Q: A phenylalanine sits among leucines and histidines on a helix of our target, a spore coat protein from Domibacillus. A helical minibinder is modelled against it.

The target sequence is MMDQTLKDLLDMASLYGLLAKRYEYVDPQKHMHFELLHLKYVDQLEQHFKMLEKHHGPSSFSFSPPNAMY

The binder starts as MSELSEEEIEEEEKELKKIQERVLKELEKRIDKIVELKNEGKIEEAIKELRIVAKMYIEHGTIVLANGSLKSLIDDFKEIKDEIVEIFNELANQ

Predicted structure:
């Protein structure tokens, strides 16, 4: 598992969120550009959490033990 | 307004640091809860809490890196990020 990928997503989402805030009342075009990048990396981070939830979710837990299989 | 006095600047810097220290303590408390939930086998709850912590980290972590008056908190926030990544990888590799 690549620790660097999740670490990079946290760094990028944080960086672009800060940049978006920095330009919010200064430059609407830069604000929008950085806000879209921020949301892109937040969405990628959300996909990582959705995958983790699926791995441990009800669909992966719904099977009975093998001796109860038919 | 014109200019903030040195006293007003110092007061604003103290207040900002107090806010980020409170955020740091809350993040640490939630990470302790995540570890507790994981050790109790409550994996789905641990994941939900980890997602909350990651969101809080994104909102606050780089503010500390960008502000020189908060330099003393940099290592603490980097530790929070490392713990988020470590716990995520543990859950992904089980």

How do they meet?

A: The binder's second and third helices lie across target Phe49 and the nearby Leu6, Leu10 and Leu52, with target Glu46, Glu53 and His56 alongside. All structures and binding outcomes here are predicted, and none is measured. Each design alters the binder and is compared with the parent sequence, the best so far.

Q: Binder Arg51 forms salt bridges with target Glu46 and Glu53 and touches Phe49, while binder Leu91 meets target Leu52 and His56. Would Arg51Leu/Leu91Phe be a step backward?

A: No, a predicted step forward, and it becomes the parent sequence. Leu51 rests against target Glu46 and Phe49, and Phe91 keeps the old contacts. Added hydrophobic surface may outweigh the lost salt bridges, though neither substitution can be credited alone.

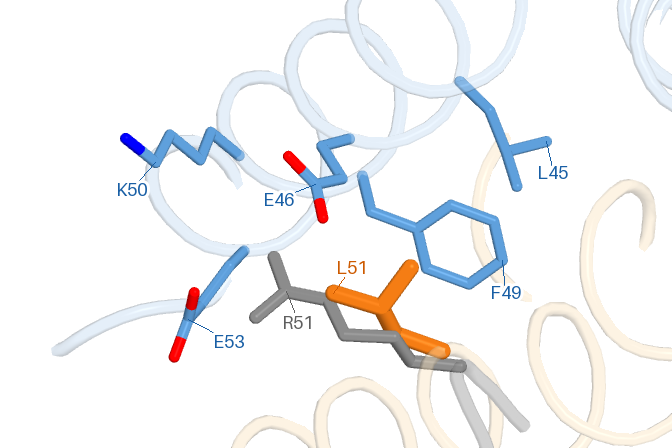
Arg51Leu near target Glu46, Phe49 and Glu53, with the old side chain gray, the new one orange and target residues blue. Throughout, dashed lines are the polar contacts of just the one model drawn; the text follows the consensus of the predictions, so the two can differ.

Q: Binder Val85 touches target Lys7, and binder Phe88 nestles among target Leu6, His48, Phe49 and Leu52. Tell me if Val85Met/Phe88Ile compromises binding.

A: Yes, predicted binding is badly compromised, and no reliable arrangement emerges. Isoleucine probably cannot fill the ring's space, though the methionine may contribute.

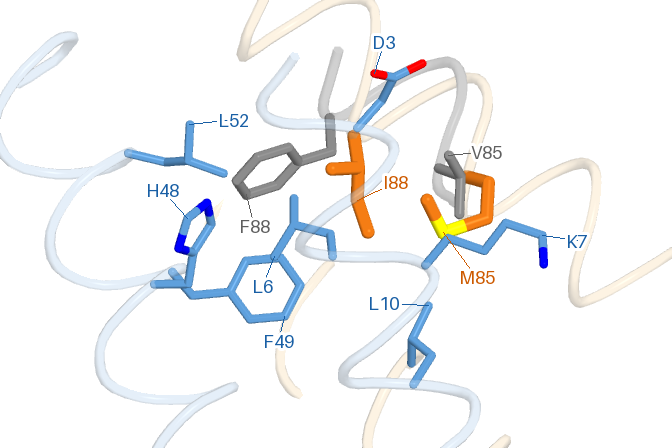
Val85Met/Phe88Ile near target Leu6, Lys7, His48, Phe49 and Leu52.

Q: Binder Ile47 lies against target Leu52, Glu53 and His56, and binder Leu51 against target Glu46 and Phe49. Say we engineered in Ile47Val/Leu51Ile. Gain, loss, or no real change?

A: A large predicted loss. Val47 no longer reaches target His56, and Ile51 loses target Glu46. Both remain hydrophobic, so length and shape seem to matter.

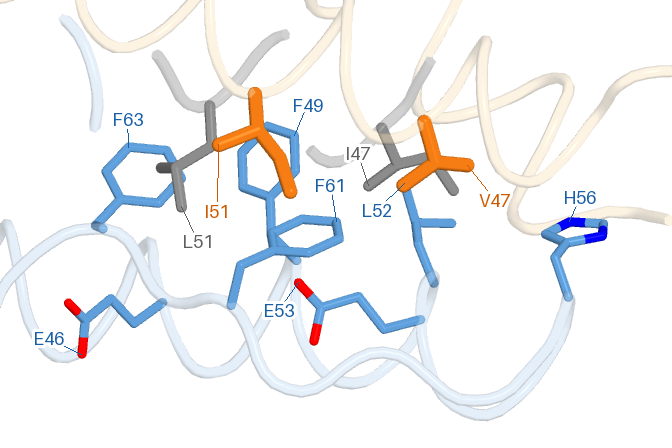
Ile47Val/Leu51Ile near target Glu46, Phe49, Leu52, Glu53 and His56.

Q: Binder Ile43 touches target His56, and binder Ala54 touches target Phe49. Would Ile43Asn/Ala54Val be a step backward?

A: No, in the prediction it is more like standing still, so the parent sequence stays. The binder shifts, with Asn43 grazing target His55 and Val54 meeting target Phe49 and Phe63. New contacts with target Phe61 and Phe63 may offset those lost at Glu46 and Glu53.

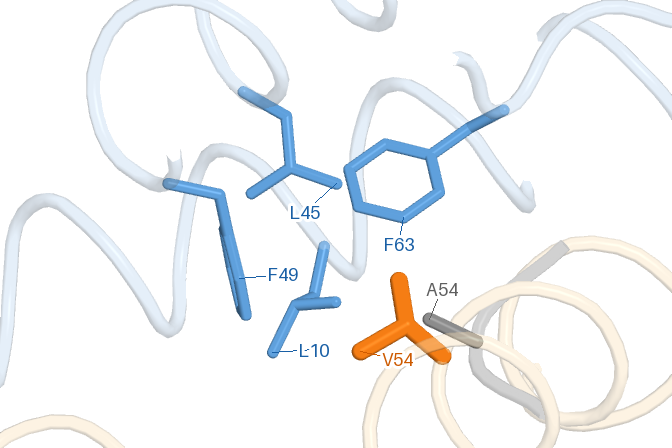
Ala54Val near target Leu10, Leu45, Phe49 and Phe63.

Q: Binder Glu44 grazes target Glu53, Gly57 and Pro58, and binder Ile84 grazes target Leu6 and Leu10. Tell me if Glu44Gln/Ile84Val compromises binding.

A: It doesn't; it strengthens predicted binding, and both substitutions are carried forward. Gln44 hydrogen bonds to the backbone of target Glu53 and leans on His56, while Val84 stays peripheral. Replacing a negative charge beside a glutamate with a hydrogen bond donor plausibly helps.

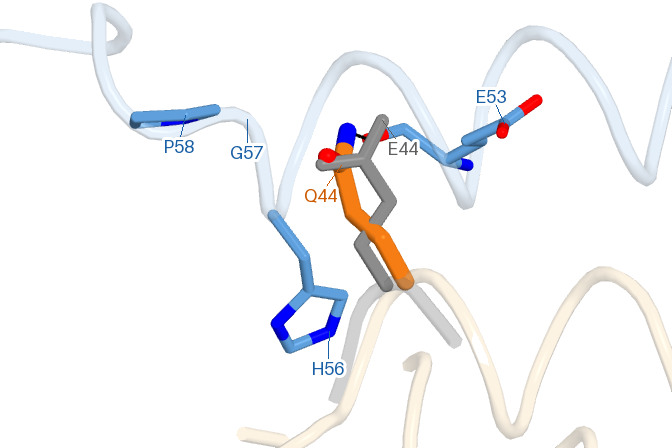
Glu44Gln near target Glu53, His56, Gly57 and Pro58.

Q: Binder Thr62 touches target Gly17 and Leu18, and binder Phe88 sits among target Leu6, His48, Phe49 and Leu52. With Thr62Ile/Phe88Tyr, is it gain, loss, or no real change?

A: A large predicted loss, with no trustworthy placement of the binder. Isoleucine might crowd the target helix, or the tyrosine hydroxyl might fit poorly; this pair cannot tell us which.

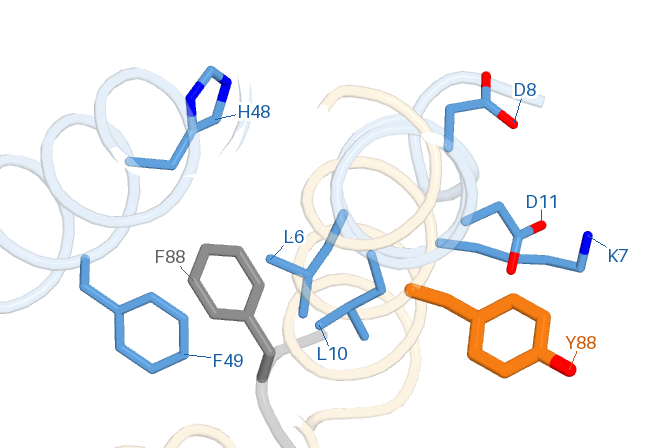
Phe88Tyr, laid onto the parent's pose, near target Leu6, Lys7, His48 and Phe49.

Q: Binder Ile47 contacts target Leu52, Glu53 and His56, and binder Phe91 contacts target Leu52 and His56. Would Ile47Val/Phe91Met be a step backward?

A: Yes, predicted binding worsens sharply. Met91 keeps the old contacts, but Val47 trades target Glu53 and His56 for Phe49 and Phe63, and binder Gln44 loses its hold. Valine now features in two large losses, which casts suspicion on shortening residue 47.

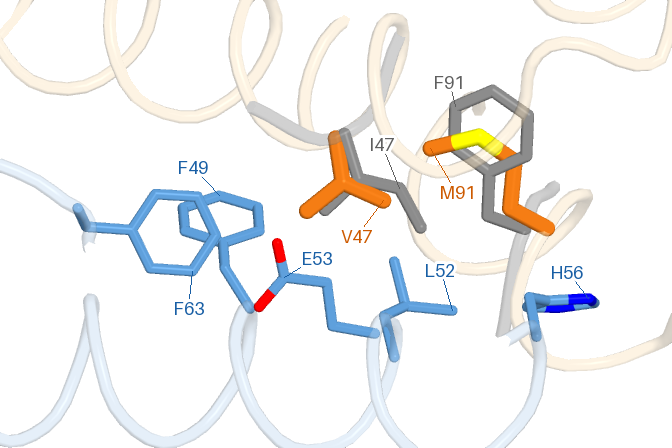
Ile47Val/Phe91Met near target Phe49, Leu52, Glu53, His56 and Phe63.

Q: Binder Gly61 has no steady contact, and binder Phe88 lies among target Leu6, His48, Phe49 and Leu52. Tell me if Gly61Ile/Phe88Tyr compromises binding.

A: It doesn't; predicted binding improves, making this the parent sequence. Tyr88 keeps the ring's contacts and adds a hydrogen bond to the backbone of target His48. Ile61 brushes target Ser14 and may steady its own helix, since glycine is a poor helix former. Tyrosine can evidently fit, pointing to Thr62Ile as the likelier trouble earlier.

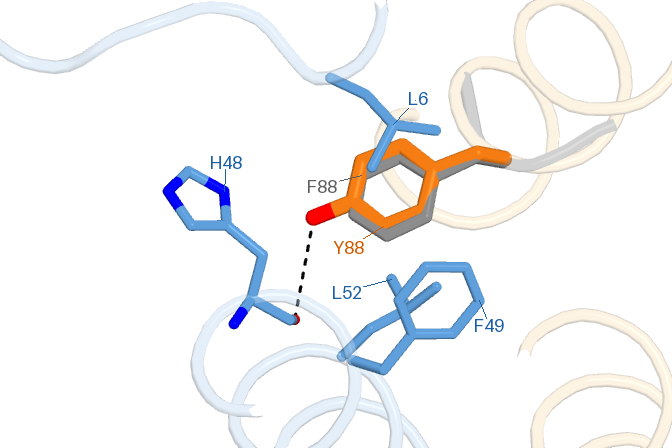
Phe88Tyr near target Leu6, His48, Phe49 and Leu52.

Q: Binder Ile43 touches target His56, as does binder Ile47, which also meets target Leu52 and Glu53. Say we engineered in Ile43Val/Ile47Asp. Gain, loss, or no real change?

A: A predicted loss. Val43 still touches target His56, and Asp47 hydrogen bonds to it, but binder residues 44, 47 and 48 all lose target Glu53. An acid probably sits poorly between a leucine and a glutamate.

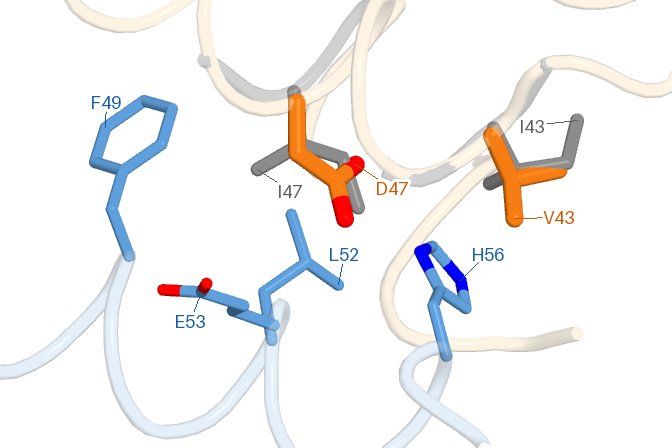
Ile43Val/Ile47Asp near target Phe49, Leu52, Glu53 and His56.

Q: Binder Glu15, on the first helix, has no steady contact, and binder Val84 skims target Leu6 and Leu10. Would Glu15Lys/Val84Ile be a step backward?

A: No, predicted binding stands about still, and neither is kept. The contacts are unchanged. Since restoring Ile84 seems to cost little, Gln44 is the likelier source of their earlier joint gain.

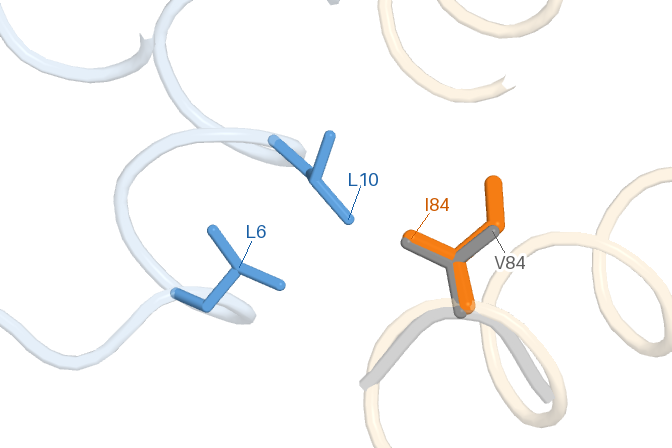
Val84Ile near target Leu6 and Leu10.

Q: Binder Leu51 now covers target Leu45, Glu46 and Phe49, while binder Val84 skims target Leu6 and Leu10. Tell me if Leu51Met/Val84Ile compromises binding.

A: No, predicted binding is intact, though no better. Met51 keeps target Glu46 and Phe49 but loses Leu45, and Ile84 remains marginal. Flexible methionine seems an adequate substitute for leucine.

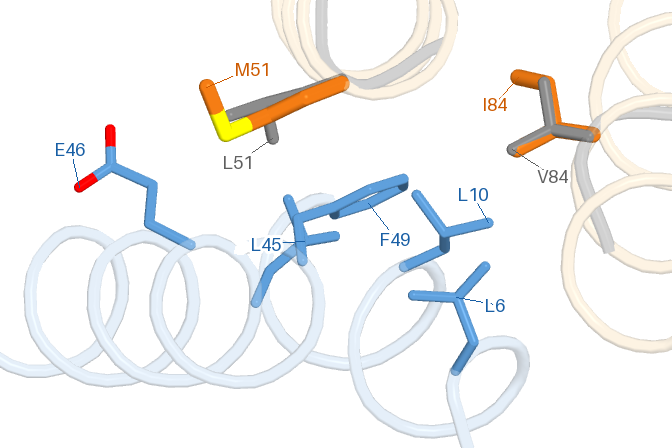
Leu51Met/Val84Ile near target Leu6, Leu10, Leu45, Glu46 and Phe49.

Q: Binder Gln44 hydrogen bonds to the backbone of target Glu53, and binder Tyr88 to that of target His48. With Gln44Arg/Tyr88Phe, is it gain, loss, or no real change?

A: No real predicted change. Both hydrogen bonds disappear, but Arg44 still touches target His56 and Phe88 keeps the ring's contacts. The ring seems to matter more than its hydroxyl, and the benefit at 44 may lie in removing the acid.

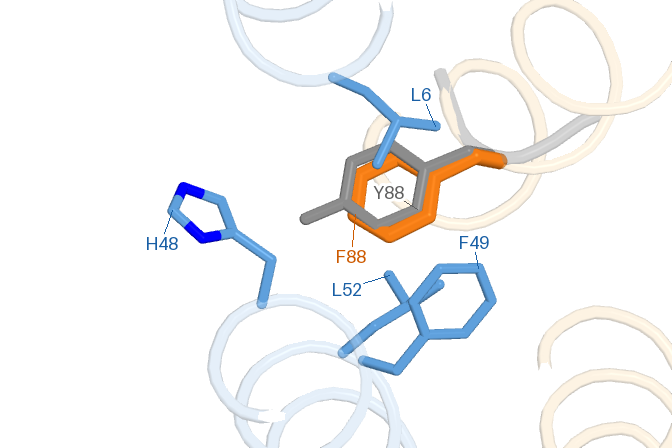
Tyr88Phe near target Leu6, His48, Phe49 and Leu52.

Q: Binder Leu51 meets target Leu45, Glu46 and Phe49, and binder Tyr57 meets target Leu10. Would Leu51Phe/Tyr57Gln be a step backward?

A: No, the prediction is about level, and the parent sequence stays. Phe51 keeps leucine's partners, Gln57 only brushes target Ser14, and binder Lys55 loses its salt bridge to target Glu46. Position 51 appears to have room for a ring, and Tyr57 looks replaceable.

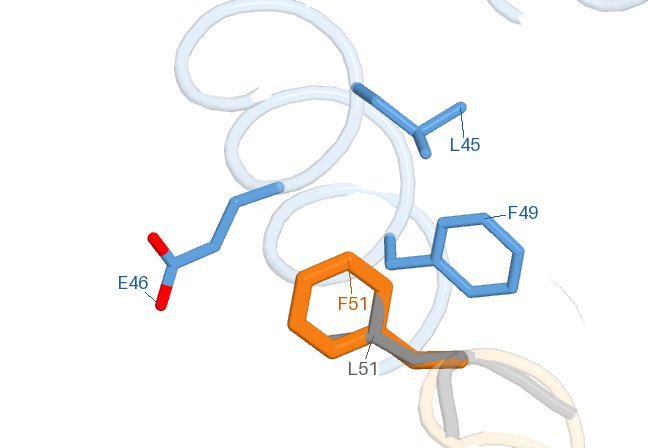
Leu51Phe near target Leu45, Glu46 and Phe49.

Q: Binder Lys55 makes that salt bridge with target Glu46, and binder Ile63 grazes target Lys21. Tell me if Lys55Pro/Ile63Gly compromises binding.

A: Yes, predicted binding is compromised. Pro55 has no steady contact, Gly63 still grazes target Lys21, and binder Leu51 loses target Leu45. The previous design shed the same salt bridge without evident cost, so disruption of the helix by proline and glycine is the likelier cause.

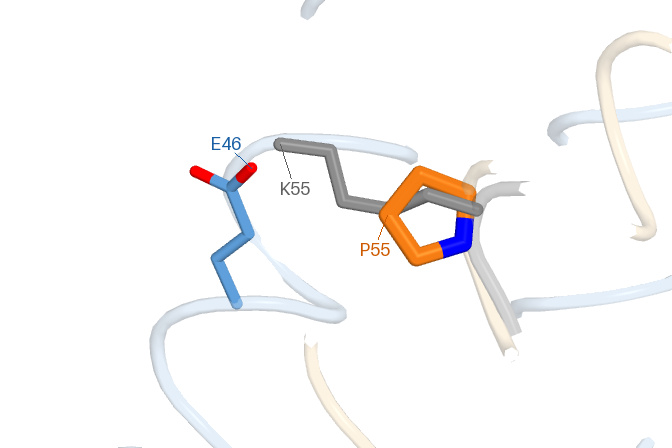
Lys55Pro near target Glu46.

Q: Binder Leu50 rests on target Phe49, and binder Tyr88 sits among target Leu6, His48, Phe49 and Leu52. Say we engineered in Leu50Asn/Tyr88Asn. Gain, loss, or no real change?

A: A large predicted loss. The binder shifts, Asn50 scarcely reaches target Phe49, and Asn88 has no steady partner. Small polar side chains probably cannot cover this hydrophobic patch.

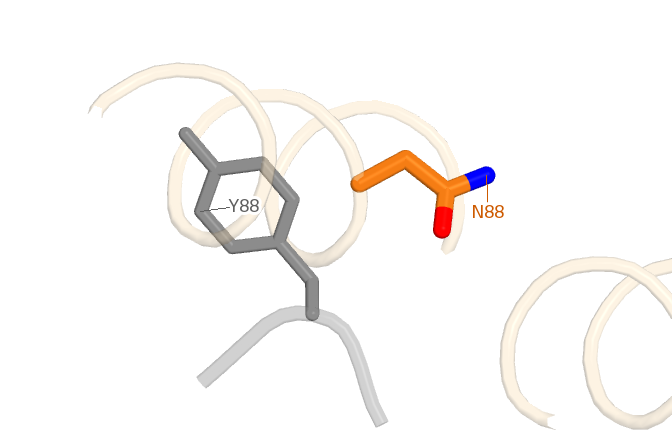
Tyr88Asn, with the parent binder laid onto the new pose and no target residue close enough to draw.

Q: Binder Ile47 lies against target Leu52, Glu53 and His56, and binder Ala66 skims target Leu18 and Lys21. Would Ile47Lys/Ala66Val be a step backward?

A: Yes, predicted binding worsens. Val66 settles against target Leu18. Lys47 touches target Leu52 and hydrogen bonds to its backbone but loses Glu53 and His56, and binder Gln44 and Lys48 lose their contacts too. Isoleucine's shape may hold this region in place.

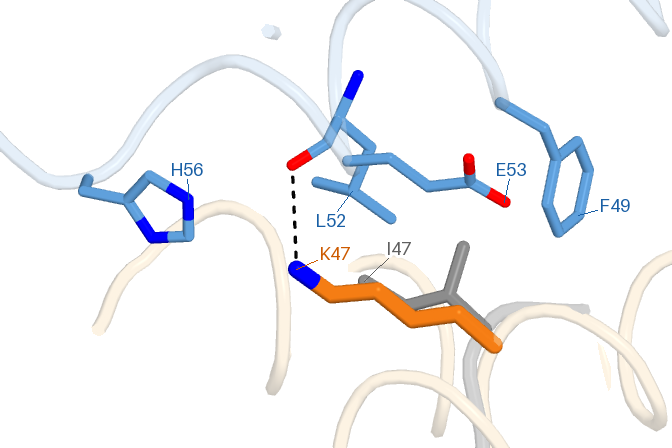
Ile47Lys near target Phe49, Leu52, Glu53 and His56.

Q: Binder Tyr57 touches target Leu10, while binder Phe91 touches target Leu52 and makes a backbone hydrogen bond to His56. Tell me if Tyr57Asn/Phe91Gly compromises binding.

A: Yes, severely in the prediction, which gives no dependable complex. Glutamine was tolerated at 57, so the stronger suspect is Gly91, which removes the side chain covering target Leu52 and may loosen the helix.

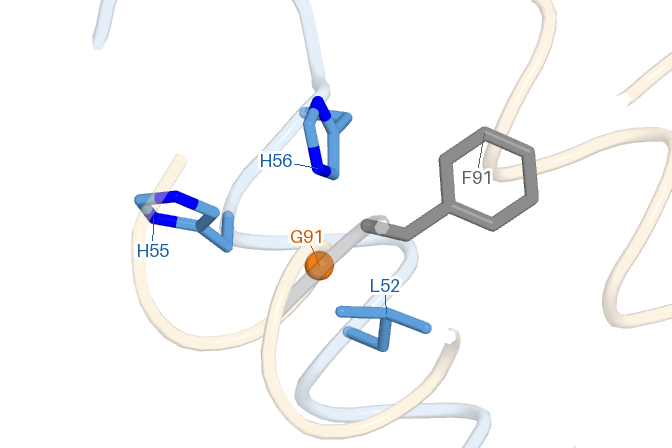
Phe91Gly, laid onto the parent's pose, near target Leu52, His55 and His56.

Q: Which design comes out best overall?

A: The one carrying Glu44Gln/Arg51Leu/Gly61Ile/Ile84Val/Phe88Tyr/Leu91Phe. It is predicted to bind far better than the starting design, with a confidently modelled interface.

Its sequence is MSELSEEEIEEEEKELKKIQERVLKELEKRIDKIVELKNEGKIQEAIKELLIVAKMYIEHITIVLANGSLKSLIDDFKEIKDEVVEIYNEFANQ

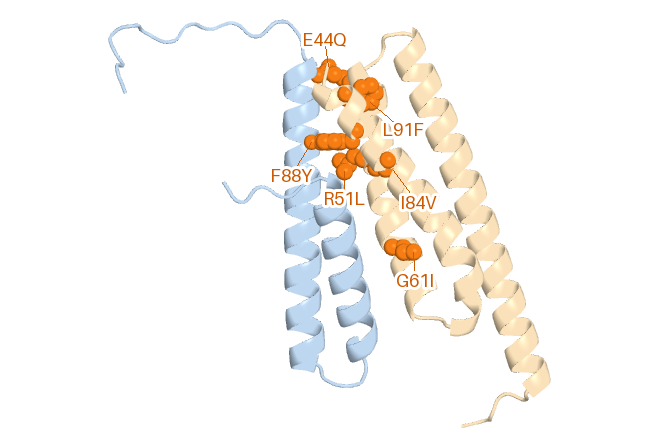
The whole final complex, with the target pale blue, the binder pale orange and side chains that differ from the start as orange spheres.

Q: What does this target want from a binder?

A: The predictions favor hydrophobic cover over target Phe49 and Leu52, though every substitution came paired, so individual roles are inferred. On the binder, they favor an aromatic ring at 88, isoleucine at 47, leucine at 50 and a bulky hydrophobe at 91, where phenylalanine is in the best design. Position 51 takes leucine, methionine or phenylalanine. Glutamine or arginine suits 44, beside target Glu53, and isoleucine accompanies a gain at 61, while 84 accepts valine or isoleucine.

The predictions argue against valine or a charge at 47, isoleucine at 62 or 88, small polar residues around target Phe49, and new prolines or glycines in the contacting helices. Overall, they favor close hydrophobic fit over individual salt bridges or hydrogen bonds.